Scientist: How does a nanobody grip a site made of proline-rich loops, exposed backbone and scattered charges beside short helices? Our target is an I78 family peptidase inhibitor from Pseudomonadota.

The target sequence is PPDPNVAPPAPVGRCDAAPVQKLVGKRVSTALVESARRASGAATARTLRPGAMVTMEYRVDRLNLTVDAADTVTAIRCG

The starting nanobody is QVQLVESGGGLVQAGGSLRLSCAASGFTVSVWRMEWYRQAPGKEREGVASLNSGGHGTRYADSVKGRFTISRDNAKNTVYLQMNSLKPEDTAVYYCNVAILDDDDPTTNYWGQGTQVTVSA

Co-folded model of the target and the binder:
Amino acid sequence: PPDPNVAPPAPVGRCDAAPVQKLVGKRVSTALVESARRASGAATARTLRPGAMVTMEYRVDRLNLTVDAADTVTAIRCG
Amino acid sequence: QVQLVESGGGLVQAGGSLRLSCAASGFTVSVWRMEWYRQAPGKEREGVASLNSGGHGTRYADSVKGRFTISRDNAKNTVYLQMNSLKPEDTAVYYCNVAILDDDDPTTNYWGQGTQVTVSA
């Protein structure tokens, strides 16, 4: 059986933000973003900061973590 | 402790059907995104199907779309993979997987031991 410490190959499915909502209110870090990406099944993740231009592009396999000026996660959505 | 146990594999002729089961313990399957992967001899493990936590949002690899269906039974805490119209290229060990995010801990991936599916011509 696969080693649980080995990350799975890229997922086939779309991003699921529901399991990671408990991270809202926590301070963002590279480790937190990667952990959120893995639990959501997203292929990529990005942090959106105040003043960022939000593209109209929707990506079914991308996780977005919105943070405030104090680096606190305020919202987590797929897209 | 988190455990995943796959069952339902076997030998089947091309065109046949099998239903795989992934019995989960130590967590609730409806809370987390659940996935099936497979690994054929000499090949890399590949994603096959996924089911998002809310029960909507299934996704399938192109090679199995229309033939395989992922589902779950929350009362039995079990995820299924219904495989129809099986082809020899579906021969592989099939694994279920869940990535669980605990409070202050990094996400941990859990795998079952796998179940062998062999499809004869």

Numbering runs sequentially along each chain, without an antibody scheme, and every substitution is in the nanobody.

Colleague: All structures and outcomes here are computed predictions, not measurements. Each design is compared with the current lead, initially that starting nanobody.

Scientist: Ser50 in CDR2 grazes target Val12 and Gly13. How does glutamate in place of Ser50 change affinity?

Colleague: It probably lowers it sharply. No reliable pose emerges, perhaps because a long, charged side chain cannot fit against that loop.

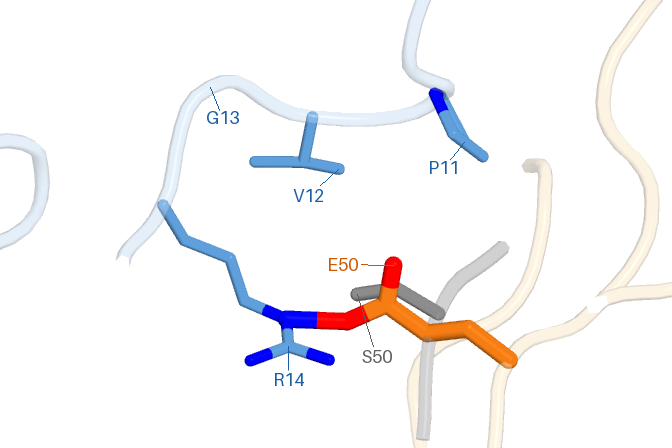
Glutamate in place of Ser50 near target Val12 and Gly13, with the old side chain gray, the new orange and target residues blue. Here and below, any dashes link polar atoms that lie close in one sampled model; the description keeps to bonds found in a majority of the models.

Scientist: Framework Ala49 brushes target Val12, and CDR3 Asn109 rests on target Pro8. Does binding survive phenylalanine in place of both?

Colleague: No, predicted binding weakens greatly, with no dependable pose. Either ring might crowd its surroundings, but I cannot say which.

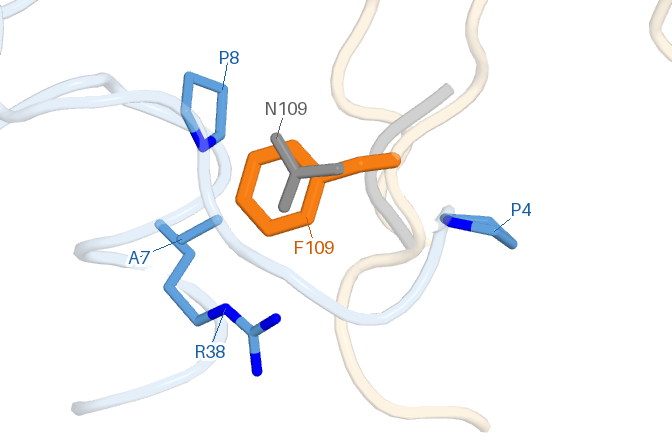
Phenylalanine in place of Asn109, with target Pro4, Ala7, Pro8 and Arg38.

Scientist: CDR2 Asn52 hydrogen-bonds to the target's Cys15 backbone and lies against its Asp16. Good or bad for binding: serine in place of Asn52?

Colleague: Very bad, the predictions say, and the pose becomes uncertain. Serine may be too short to reach that backbone.

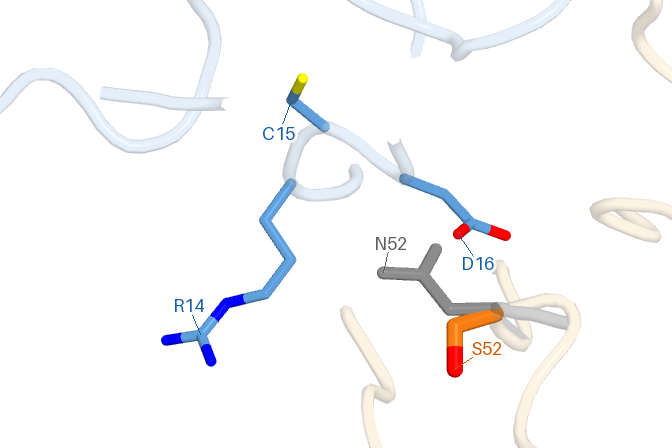
Serine in place of Asn52, overlaid on the earlier pose, with target Cys15 and Asp16.

Scientist: CDR1 Val31 just reaches target Pro19. Is binding worse with phenylalanine in place of Val31?

Colleague: No, it is predicted to be equivalent, so we keep valine. The ring also only skims Pro19, suggesting a peripheral position.

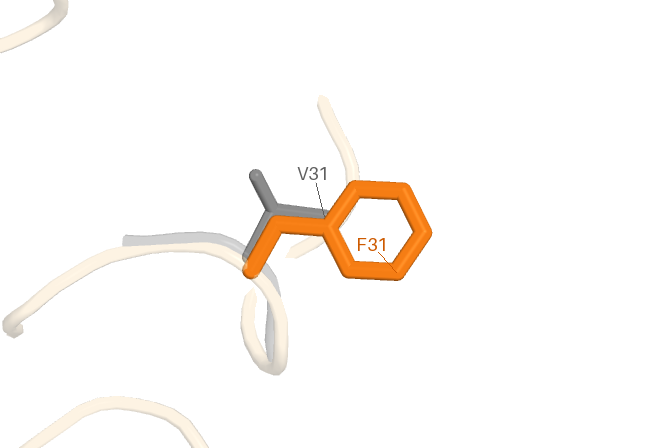
Phenylalanine in place of Val31, with no target residue close enough to draw.

Scientist: CDR3 Ala99 lightly touches target Arg38 and Ala39. Does glutamine in place of Ala99 leave affinity intact?

Colleague: No, predicted affinity drops steeply, and no convincing pose remains. There may be room for only a small side chain.

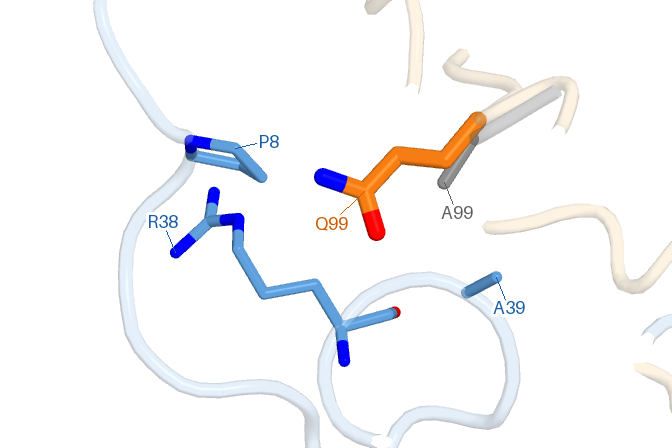
Glutamine in place of Ala99, with target Pro8, Arg38 and Ala39.

Scientist: Framework Gly47 grazes target Val12, and CDR3 Asp105 grazes target Ser35. Tell me if tryptophan in place of Gly47, with isoleucine in place of Asp105, compromises binding.

Colleague: No, modelled binding is about the same, and neither is kept. Tryptophan settles on target Arg14, while isoleucine skims the helix. The nanobody's Arg59 loses target Val12, possibly offsetting any gain.

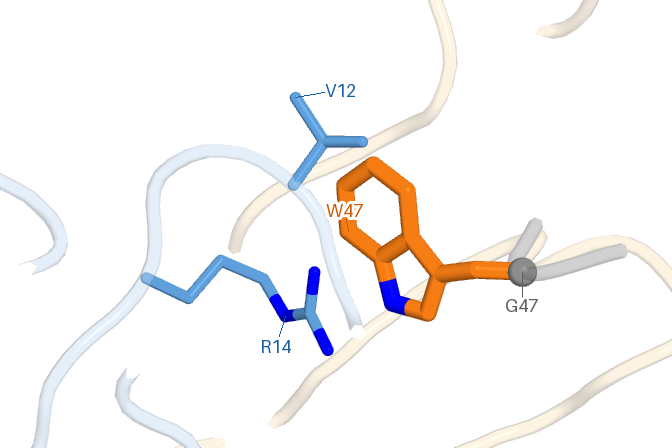
Tryptophan in place of Gly47, with target Val12 and Arg14.

Scientist: How does leucine in place of Gly47, alone beside target Val12, change affinity?

Colleague: It probably leaves it unchanged, so glycine stays. Leucine also meets target Arg14, but the nanobody's Arg33 loses its hydrogen bond to that residue's backbone. Bulk here seems merely to trade contacts.

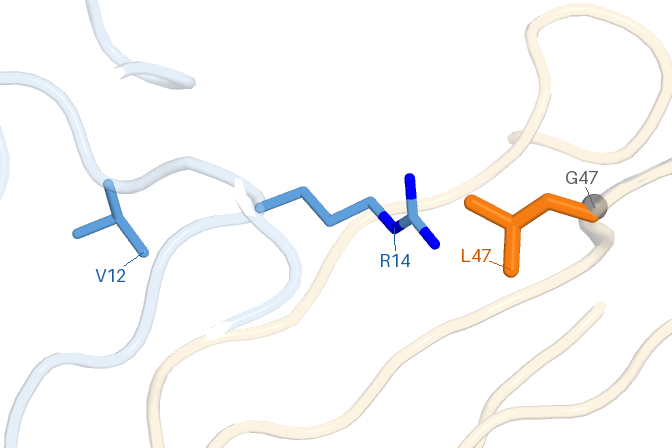
Leucine in place of Gly47, with target Val12 and Arg14.

Scientist: CDR3 Leu101 nestles against target Val20, Lys22 and Leu23, its backbone hydrogen-bonding to Lys22. Does binding survive isoleucine in place of Leu101?

Colleague: Yes, it is predicted to stay about level, and leucine remains. Isoleucine keeps the hydrogen bond and covers target Leu23, Ser35 and Ala39. The nanobody's Asp103 loses its salt bridge to target Lys22 while its Glu35 gains one to target Arg38, perhaps an even exchange.

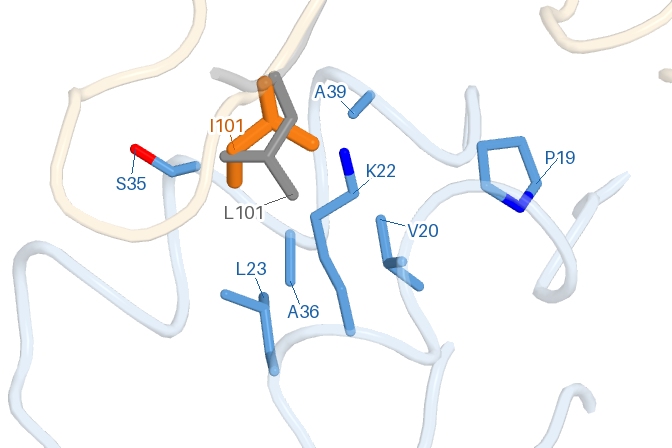
Isoleucine in place of Leu101, with target Val20, Lys22, Leu23, Ser35 and Ala39.

Scientist: Framework Glu46 has no steady contact, and Asn109 rests on target Pro8. Good or bad: phenylalanine in place of Glu46, with tyrosine in place of Asn109?

Colleague: Good, by prediction, and this becomes the current lead. Phe46 only brushes target Pro9. Tyr109 lies across target Pro4, Val6, Ala7 and Arg38, with a backbone-to-backbone hydrogen bond to Pro4. A broad ring plausibly suits that largely nonpolar stretch, though neither substitution is isolated.

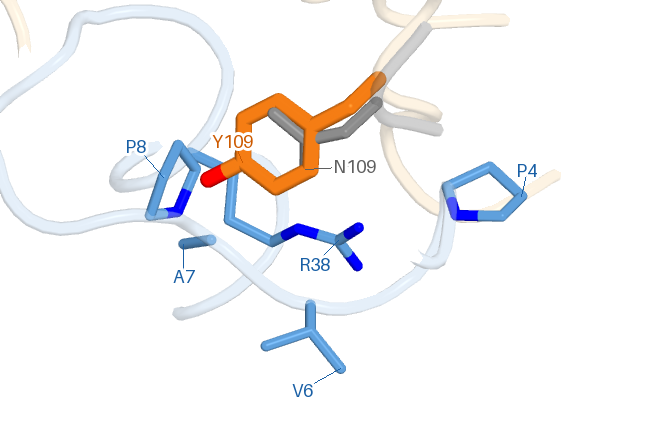
Tyrosine in place of Asn109, with target Pro4, Val6, Ala7 and Arg38.

Scientist: CDR3 Asp103 pairs with target Lys22, and Tyr109 covers that stretch. Is binding worse with tyrosine in place of Asp103 and phenylalanine in place of Tyr109?

Colleague: Yes, it is predicted to be worse. Tyr103 leans on target Lys22 and Lys26 but cannot form a salt bridge. Phe109 keeps the backbone bond and similar packing. The missing charge or the missing hydroxyl could be responsible.

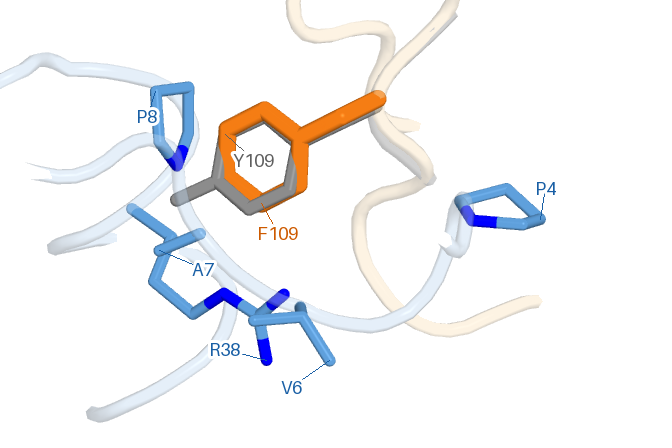
Phenylalanine in place of Tyr109, with target Pro4, Val6, Ala7, Pro8 and Arg38.

Scientist: CDR3 Thr107 hydrogen-bonds to target Ser35 and fits against target Arg38 and Ala39. Does glycine in place of Thr107 leave affinity intact?

Colleague: No, computed affinity falls a long way. Glycine offers only a backbone hydrogen bond to Arg38. Threonine's hydroxyl and methyl probably anchor the loop to this helix.

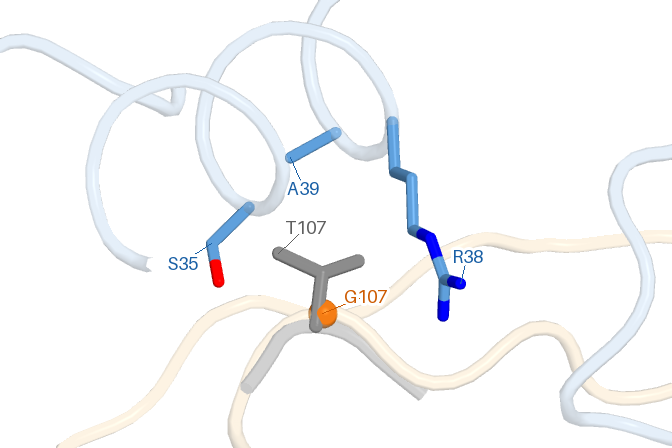
Glycine in place of Thr107, with target Ser35, Arg38 and Ala39.

Scientist: CDR3 Thr108 makes no lasting target contact. Tell me if arginine in place of Thr108 compromises binding.

Colleague: It doesn't; it strengthens predicted binding and joins the current lead. Arginine only grazes target Pro4 and Asn5, so the contacts hardly explain the gain.

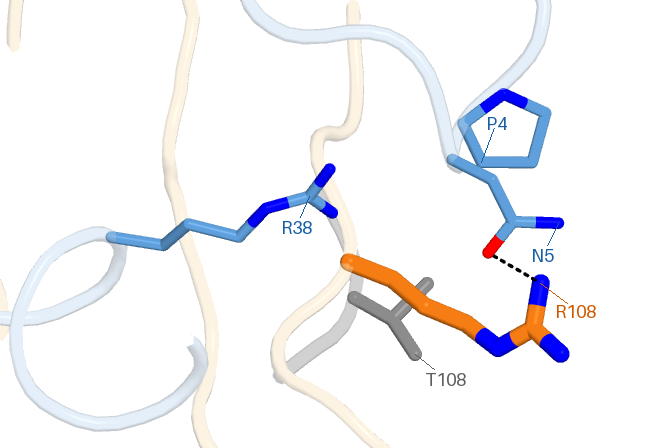
Arginine in place of Thr108, with target Pro4, Asn5 and Arg38.

Scientist: Phe46 skims target Pro9 and Ala10. How does methionine in place of Phe46 change affinity?

Colleague: It probably leaves it unchanged, so phenylalanine stays. Methionine rests on Ala10, suggesting that a ring is unnecessary here.

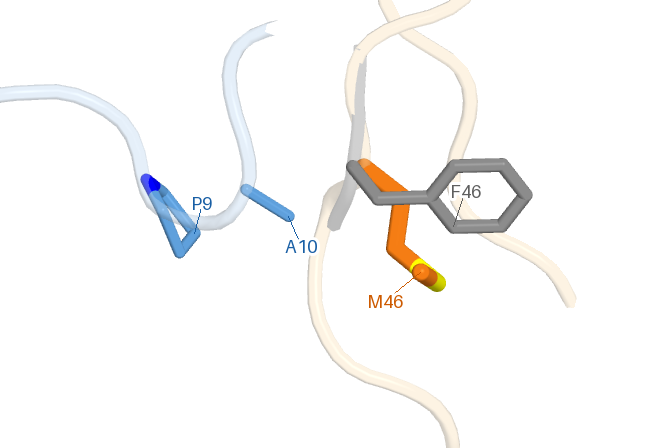
Methionine in place of Phe46, with target Pro9 and Ala10.

Scientist: Tyr109 now covers target Val6, Ala7, Pro8 and Arg38. Does binding survive tryptophan in place of Tyr109?

Colleague: No, it is predicted to weaken. Tryptophan keeps those contacts and the Pro4 backbone bond, and even adds target Asn5. The contacts don't explain the loss, though the larger ring may fit less comfortably.

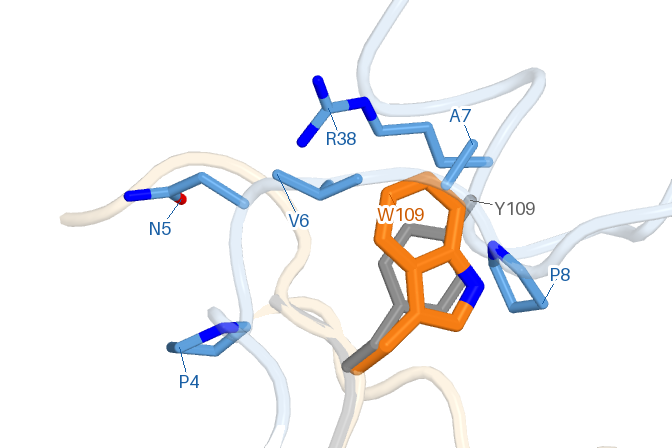
Tryptophan in place of Tyr109, with target Pro4, Asn5, Val6, Ala7, Pro8 and Arg38.

Scientist: Val31 still brushes target Pro19. Good or bad: alanine in place of Val31?

Colleague: Neither, in the predictions, and valine stays. Alanine grazes Pro19 just as phenylalanine does, so size seems unimportant here.

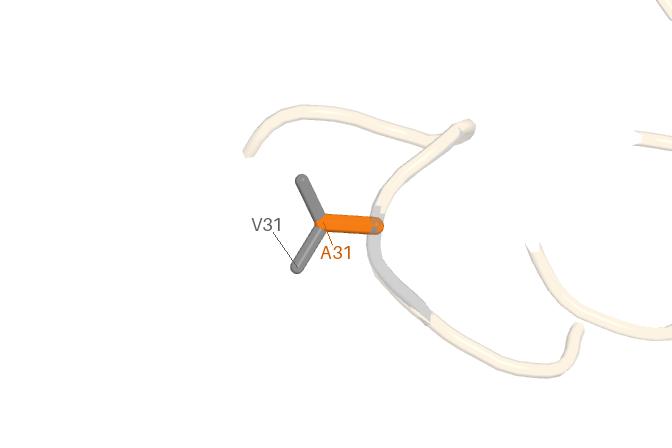
Alanine in place of Val31, with no target residue close enough to draw.

Scientist: CDR3 Pro106 lightly touches target Ser35. Is binding worse with glutamate in place of Pro106?

Colleague: No, it is predicted to be better, and glutamate enters the current lead. It only skims target Asn5 and Ser35, but neighbouring Asp105 now rests on target Leu23 and forms a salt bridge with target Lys26. Removing proline's rigid ring may let the loop settle there.

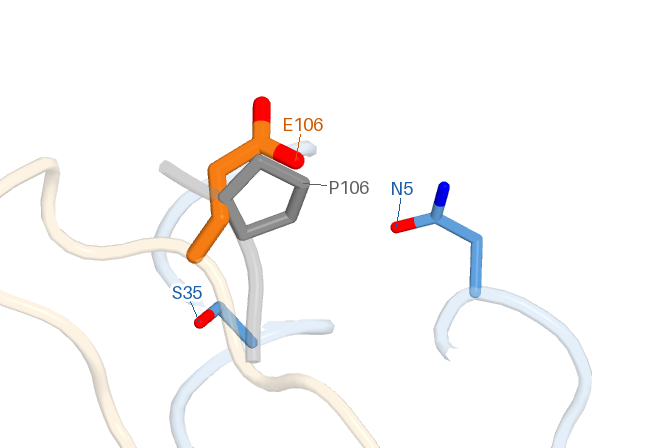
Glutamate in place of Pro106, with target Asn5 and Ser35.

Scientist: Ser50 skirts target Val12 through Arg14, while Tyr109 holds target Pro4, Val6 through Pro8, and Arg38. Does proline in place of Ser50, with valine in place of Tyr109, leave affinity intact?

Colleague: No, predicted affinity drops heavily, and the pose shifts. Pro50 has no steady contact, and Val109 merely brushes Arg38, without the Pro4 bond. Proline may distort the strand, valine may cover too little, or both.

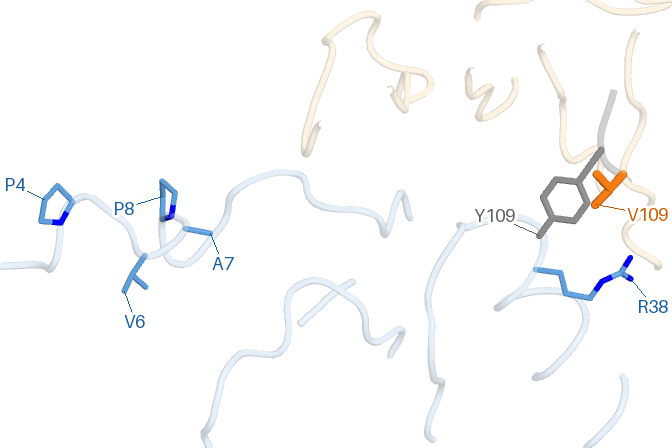
Valine in place of Tyr109, with target Pro4, Val6, Ala7, Pro8 and Arg38.

Scientist: Which design comes out best overall?

Colleague: The one carrying Phe46, Glu106, Arg108 and Tyr109. It has a confidently modelled interface and is predicted to bind far better than the start.

Its sequence is QVQLVESGGGLVQAGGSLRLSCAASGFTVSVWRMEWYRQAPGKERFGVASLNSGGHGTRYADSVKGRFTISRDNAKNTVYLQMNSLKPEDTAVYYCNVAILDDDDETRYYWGQGTQVTVSA

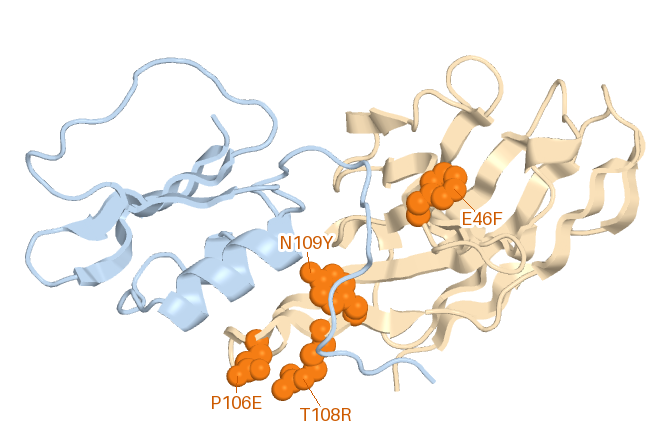
The final complex, with the target pale blue, the nanobody pale orange and side chains differing from the start as orange spheres.

Scientist: So what does this target want from a binder?

Colleague: The predictions favor polar anchors: Asn52 on the target's Cys15 backbone and Thr107 on its Ser35. The modelled interface also uses Arg33 against the target's Arg14 backbone, Ser53 against its Asp16, and aspartates at 103 and 105 against its Lys22 and Lys26.

For packing, they favor tyrosine at 109, which joins the nanobody's Tyr37 and Trp111 along the target's proline-rich stretch, and leucine or isoleucine at 101 against target Leu23. Arg108 and Glu106 help despite little direct contact. Nanobody position 31 is permissive, 46 accepts phenylalanine or methionine, and bulk at 47 gains nothing.

They argue against shortening Asn52 or Thr107, putting tryptophan at 109, and introducing long polar side chains at Ser50 or Ala99, where light contact may conceal a tight fit.